Fitting a helical minibinder to the loops of a DUF6385 domain

How does a small helical protein hold on to a surface made mostly of loops? Such a site can offer oily side chains that favor burial right beside backbone groups that need hydrogen bonds, from water or from a partner. Our target is a DUF6385 domain-containing protein from Clostridium thermarum. Every structure and every change in binding described here is a computed prediction, unconfirmed by measurement.

The target sequence: MLTKKNTIYTGDAGKQFKESCYKVTTSANYCNSKEVNTSQYSIITFFAVNEGGDCATVKLQISPNNSLYIDDGDQVVIKPGEMKAFVPVIFAKYTRLCYKSLGSNSTILKIIIQGWV

The starting binder, of 68 residues: QLERRVREAAALLSPERARQLRQAQREFRGMSNPELADKIAEILDGVTDKETIRNVALAFTAMPREAQ

Co-folded model of the target and the binder:
């Protein structure tokens, strides 16, 4: 159902730019994006674009082991048509987005993850 | 800042894990980011206390990394 696109571009000195893009539907409880091993990136940014009609709440979480996660920063509200960027501040092996509907109605988020390895 | 963060994290760890953290403090400049991430996982193996996890991760965040 949801299309996931992953792209790797090789730049100067063998550095690789990685990009992935996919869509999720929010629900009343927090759901998690697929985790990323962010220790492999020199720079990484997560974007969430609200392509639906209702607000979503989104935050980053980090984990040393992909089992126990803690928040990296505060949750934010993303209104219809808005985009927010998330850059992990705390160094950890794993990073993910957590998202839910703000109210009772779901929305669609396009998640875009970009960074240099 | 690094010494403060290491001191705060070490206070939440067992003596052996605190020694591992201090060893990483001495050695981080020669370690890659994946090696540092594996060291964090080792120090926190079996730890379920989120405060401890946060403080150790903050100590490693404070370790300078060379831009290469």
């Amino acid at each position: 159902m949801l299309t996931k696109k992953n792209t790797i571009y090789t730049g100067d000195a063998g550095k690789q730019f990685k990009e992935s893009c996919y869509k999720v539907t929010t629900s009343a409880n927090y759901c998690n994006s697929k985790e990323v091993n962010t220790s492999q990136y020199s720079i990484i940014t997560f974007f969430a674009v609200n392509e639906g009609g209702d607000c979503a709440t989104v935050k980053l979480q980090i984990s040393p082991n992909n089992s126990l996660y803690i928040d990296d920063g505060d949750q934010v509200v993303i209104k219809p048509g808005e985009m927010k960027a998330f850059v992990p501040v705390i160094f950890a092996k794993y990073t993910r987005l957590c998202y839910k509907s703000l109210g009772s109605n779901s929305t669609i988020l396009k998640i875009i993850i970009q960074g240099w390895v | 800042q690094l010494e403060r963060r290491v001191r705060e994290a070490a206070a939440l760890l067992s003596p052996e894990r605190a020694r591992q953290l201090r060893q990483a403090q001495r050695e981080f400049r020669g370690m890659s980011n994946p090696e540092l991430a594996d060291k964090i996982a080792e120090i926190l193996d079996g730890v379920t206390d989120k405060e401890t996890i946060r403080n150790v991760a903050l100590a490693f965040t404070a370790m300078p990394r060379e831009a290469q």

The binder presents its third and fourth helices and the loop between them. These meet the target's Pro64, Leu68, Ile70, Ile90 and Phe91, while the binder's Asp38 forms a salt bridge with the target's Lys93. Each variant is compared with the reference, the best design up to that point, beginning with this one.

Is predicted binding better after T48I? No, it is far worse. The binder's Thr48, in the connecting loop, rests against the target's Leu68. Isoleucine might seem a natural partner for leucine, but the variant cannot be placed on the target with confidence, so there are no new contacts to interpret. Perhaps the loop needs the threonine hydroxyl to keep its shape.

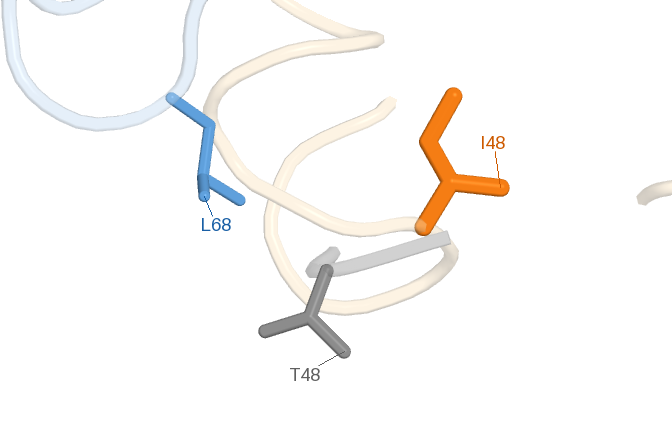
T48I laid onto the earlier design's pose near Leu68, with the old side chain gray, the new one orange and the target's residues blue. In every panel, a dashed line is a polar contact in that particular model; the text goes by what most predictions agree on, which may be fewer bonds.

Should we consider I40Q a downgrade from the reference? No, it is a large predicted upgrade. In the binder's third helix, Ile40 lies against the target's Phe91; glutamine instead hydrogen bonds to that residue's backbone, and the binder's Phe60 gains contact with Phe91 too. An amide plausibly suits a spot where loop backbone is within reach. This variant becomes the reference.

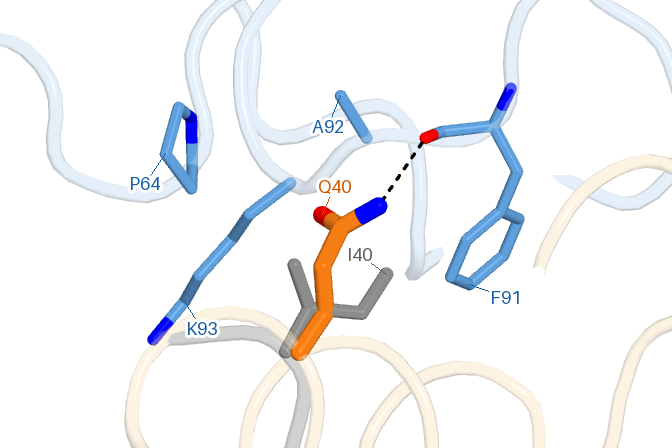
I40Q with the target's Pro64, Phe91, Ala92 and Lys93.

Does P64R make this a better binder? Yes, the prediction says it does. The binder's own Pro64, in the fourth helix, has no lasting contact with the target. Arginine reaches the backbone of the target's Ser42 with a hydrogen bond and lies against Phe91, although the binder's Phe60 loses its contact there. Removing a proline may also steady the helix. We carry Arg64 forward alongside Gln40.

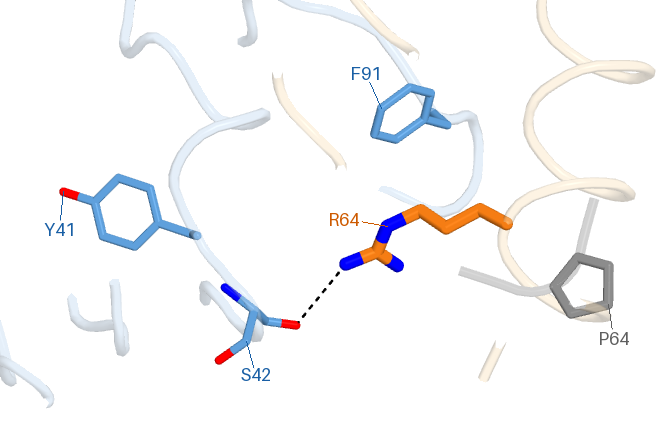
P64R with the target's Tyr41, Ser42 and Phe91.

Is binding expected to improve after R54M? No, it is worse. Arg54, on the binder's fourth helix, both leans on the target's Ile70 and hydrogen bonds to the backbone of Asp71. Methionine touches Ile70 and Ile90 but cannot supply that bond, and the binder's Ile53 slips off Ile70. The added oily contact apparently does not repay these losses.

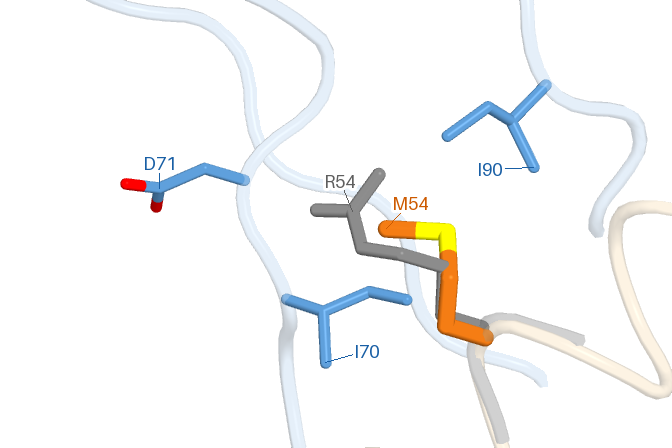
R54M with the target's Ile70, Asp71 and Ile90.

Would A37R count as a downgrade? Yes, a large one in the prediction. Ala37, in the binder's third helix, sits against the target's Phe91 and Lys93. Arginine keeps both contacts and adds backbone hydrogen bonds to the target's Thr38, Ser39 and Ala92, while the binder's Ala41 leaves the target's Pro64. The extra bonds do not explain the result; a bulky positive group beside Lys93 may simply be costly.

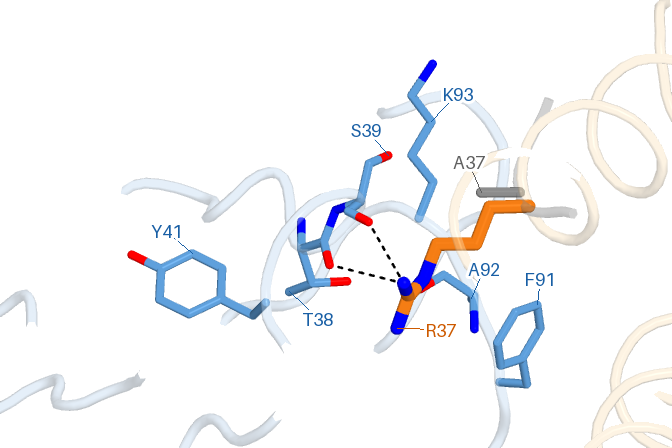
A37R with the target's Thr38, Ser39, Tyr41, Phe91, Ala92 and Lys93.

Does L44Y give us a better binder? No, it is predicted to give a far worse one. Leucine and tyrosine at this third-helix position both touch the target's Pro64, but with tyrosine the binder's neighboring Ala41 no longer does. The larger ring may prop the helix away from the loop.

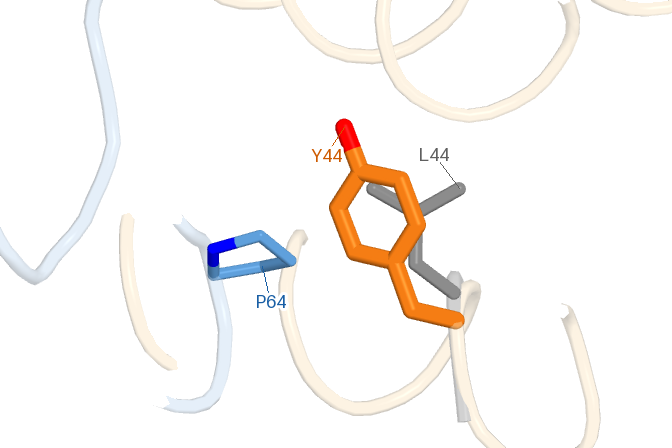
L44Y with the target's Pro64.

Is modelled binding better after A41M? No, it is worse. The binder's Ala41 meets the target's Pro64 with just a methyl group. Methionine keeps that contact and extends to Asn65, while the binder's Ile53 loses the target's Ile70. A longer side chain here seems to disturb how the helices sit.

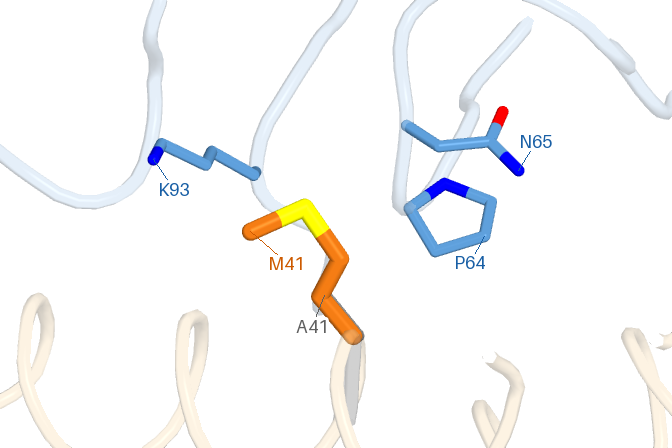
A41M with the target's Pro64, Asn65 and Lys93.

Should F60Y be called a downgrade? No, it is essentially a lateral move in the prediction. Phe60, on the binder's fourth helix, now only grazes the target's Phe91, and tyrosine does the same. The added hydroxyl finds no evident work, and the reference keeps phenylalanine.

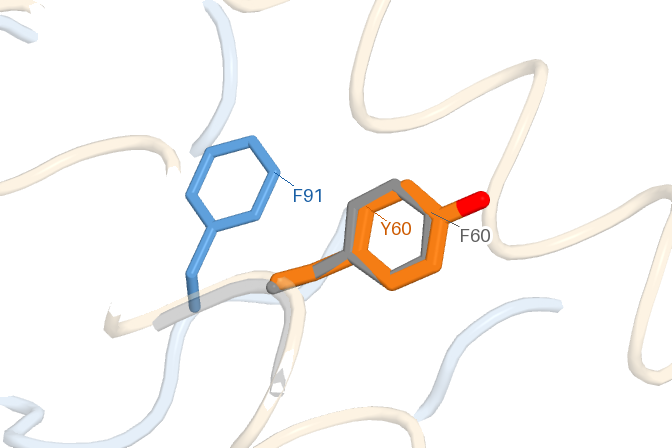
F60Y with the target's Phe91.

Does K50P improve the binder? No, its predicted binding is no different. The binder's Lys50 lies across the target's Leu68 and Ile70, whereas proline merely brushes Ile70. Those lysine contacts appear dispensable, and proline is often tolerated near the start of a helix, as it is here in the fourth. Lysine stays.

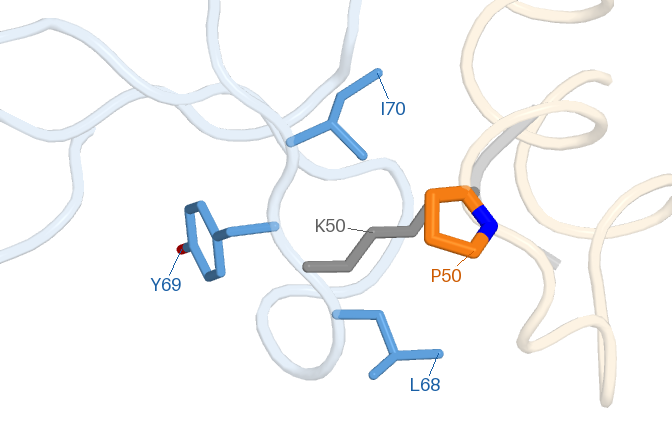
K50P with the target's Leu68, Tyr69 and Ile70.

Is binding better after S32T? Not better; it is computed to be unchanged. Neither serine nor threonine in this binder loop keeps in contact with the target, so an extra methyl group has little to act on.

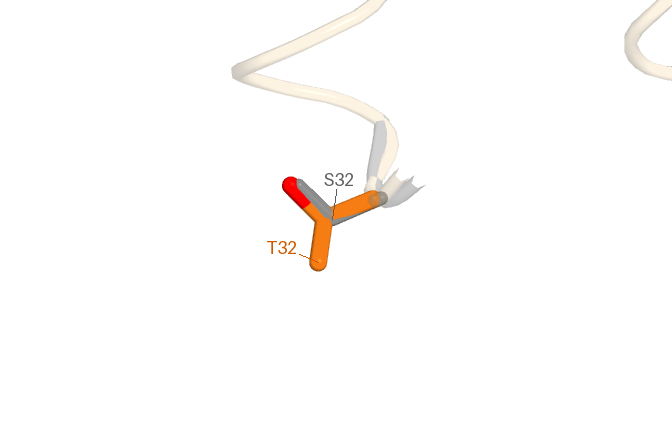
S32T, with no target residue near enough to draw.

Is Q40I, which restores the original residue, a downgrade? No, the prediction is about level. The binder trades its hydrogen bond to the target's Phe91 backbone for nonpolar contact, and its Arg54 gains contact with the target's Ile90. So that bond cannot be indispensable. Arg64, absent when we first compared these two residues, may lessen the need for it, though the contacts do not settle this. The reference retains Gln40.

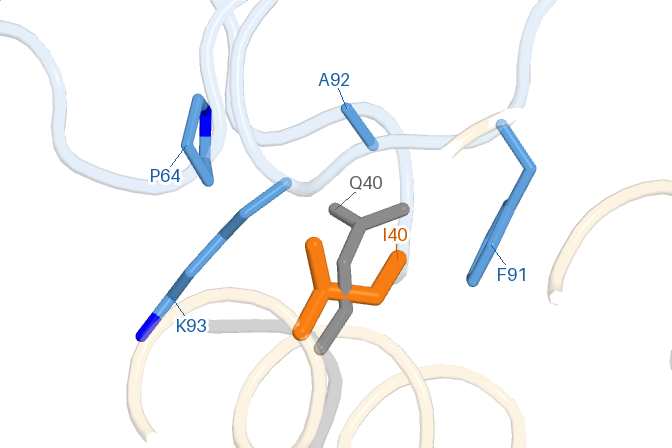
Q40I with the target's Pro64, Phe91, Ala92 and Lys93.

Does T61D make for a better binder? No, a far worse one, as predicted here. Thr61, in the binder's fourth helix, hydrogen bonds to the backbone of the target's Phe91. Aspartate touches Phe91 without that bond, and the binder's Arg64 also loses its bond to the target's Ser42. A carboxylate normally cannot donate a hydrogen bond, and it is probably expensive to bury beside an aromatic ring.

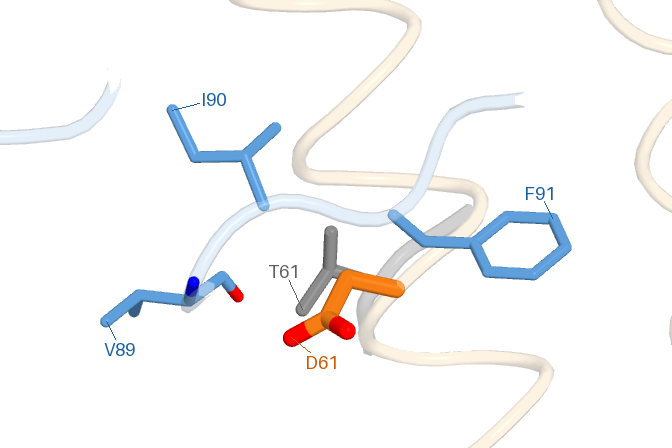
T61D with the target's Val89, Ile90 and Phe91.

Is predicted binding better after T52V? No, it stays about the same. This threonine also belongs to the binder's fourth helix, but neither it nor the similarly shaped valine engages the target. Here the hydroxyl seems expendable.

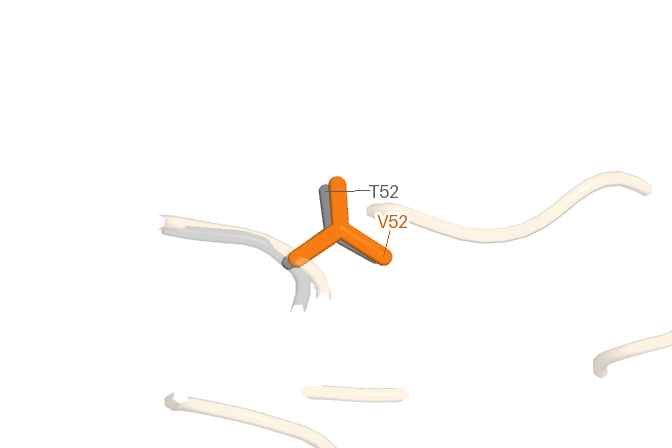
T52V, with no target residue in drawing range.

Should we regard A11R as a downgrade? No, it is a sideways step in the calculation. Position 11 is in the binder's first helix, and neither alanine nor arginine makes a stable target contact, which probably explains why the added charge matters so little.

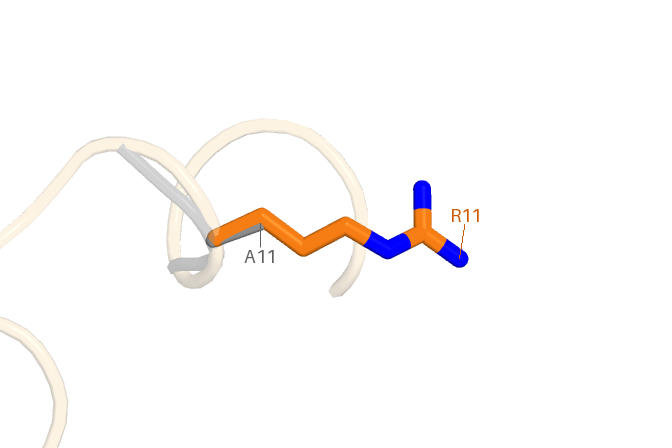
A11R, with no target residue close enough to show.

Does A41Y make this a better binder? No, it is predicted to be a worse one. Tyrosine gives up the binder alanine's contact with the target's Pro64 and touches Asn65 instead. As with methionine, reaching Asn65 brings no net benefit, which suggests that this position has little room to spare.

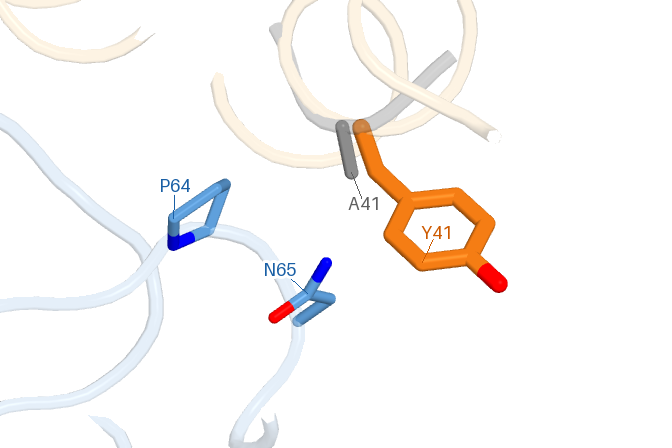
A41Y with the target's Pro64 and Asn65.

Is binding better after A57L? The prediction is essentially unchanged. Ala57, on the binder's fourth helix, scarcely reaches the target's Ile90 and Phe91, while leucine settles against Ile90 and Ala92. Meanwhile the binder's Ala41 loses the target's Pro64, and its Ile53 loses Ile70. Gains and losses may cancel, and those two lost contacts are unlikely to explain the earlier declines on their own. Alanine stays.

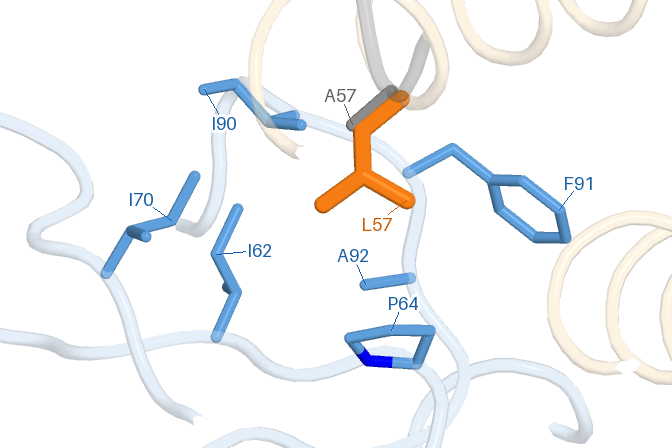
A57L with the target's Ile62, Pro64, Ile70, Ile90, Phe91 and Ala92.

Would K50R be a downgrade? No, predicted binding holds about steady. Arginine keeps the binder's positive charge and its contact with the target's Ile70, but drops Leu68. Together with the proline variant, this suggests a forgiving position.

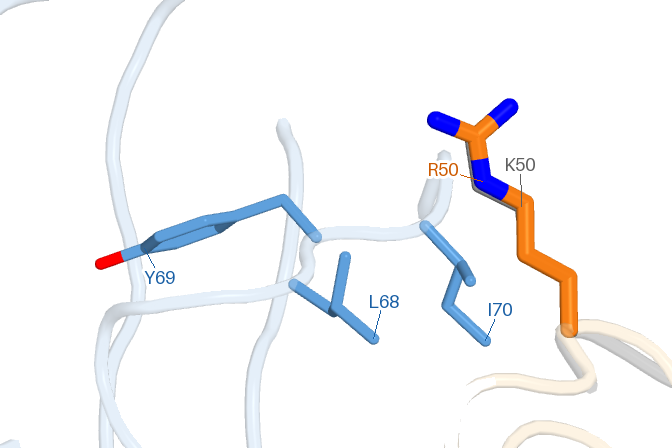
K50R with the target's Leu68, Tyr69 and Ile70.

Does L44M yield a better binder? No, the model expects a worse one. Methionine still touches the target's Pro64, but the binder's Ala41 loses that residue and its Arg64 loses the bond to the target's Ser42. Since both a flexible chain and a ring fall short, leucine's compact, branched shape probably matters as much as its oiliness.

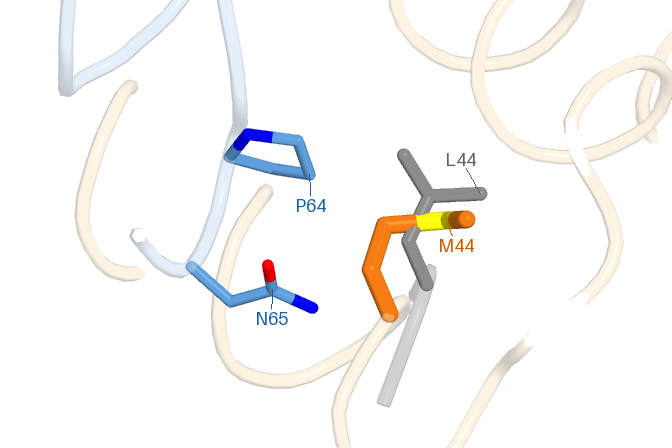
L44M with the target's Pro64 and Asn65.

Is predicted binding better after Q40Y? No, it is far worse. The binder's tyrosine retains the backbone hydrogen bond to the target's Phe91, adds one to Ala92, and presses against Pro64, Phe91 and Ala92. Those contacts alone do not account for the decline. Since glutamine and isoleucine are both accommodated, the rigid ring may be too large.

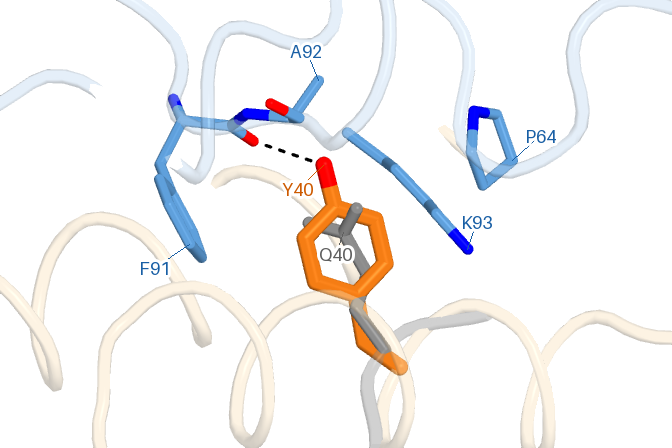
Q40Y with the target's Pro64, Phe91, Ala92 and Lys93.

The best design overall carries I40Q and P64R. It is predicted to bind far better than the starting design, with a confidently modelled interface.

Its sequence: QLERRVREAAALLSPERARQLRQAQREFRGMSNPELADKQAEILDGVTDKETIRNVALAFTAMRREAQ

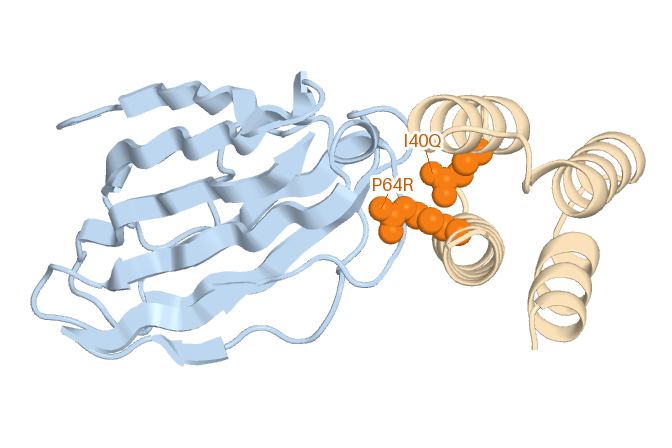
The whole final complex, with the target pale blue, the binder pale orange and the side chains that differ from the start as orange spheres.

What, then, does this target want? The predictions favor a binder that surrounds the target's Phe91 and offers hydrogen bonds to nearby backbone. The binder's Asn33, Leu36, Ala37 and Arg64 lie against Phe91, and Gln40 and Thr61 bond to its backbone. Long polar side chains suit binder positions 54 and 64, where arginines reach the backbones of the target's Asp71 and Ser42. Position 61 favors a small hydroxyl group, while position 40 favors moderate size, with isoleucine matching glutamine once Arg64 is present.

Around this center, the predictions favor alanine at binder positions 37 and 41, leucine at 44 against the target's Pro64, and threonine at 48 in the loop. The binder's Ile53 and Leu58 cover the target's oily loop residues and Asp38 pairs with the target's Lys93, though none of these three is varied here. Binder positions 11, 32, 50, 52, 57 and 60 tolerate the replacements tried without gain. The predictions disfavor bulk at 37, 40, 41 and 44, a negative charge at 61, and purely oily replacements at 48 and 54, even where the new side chain adds contacts.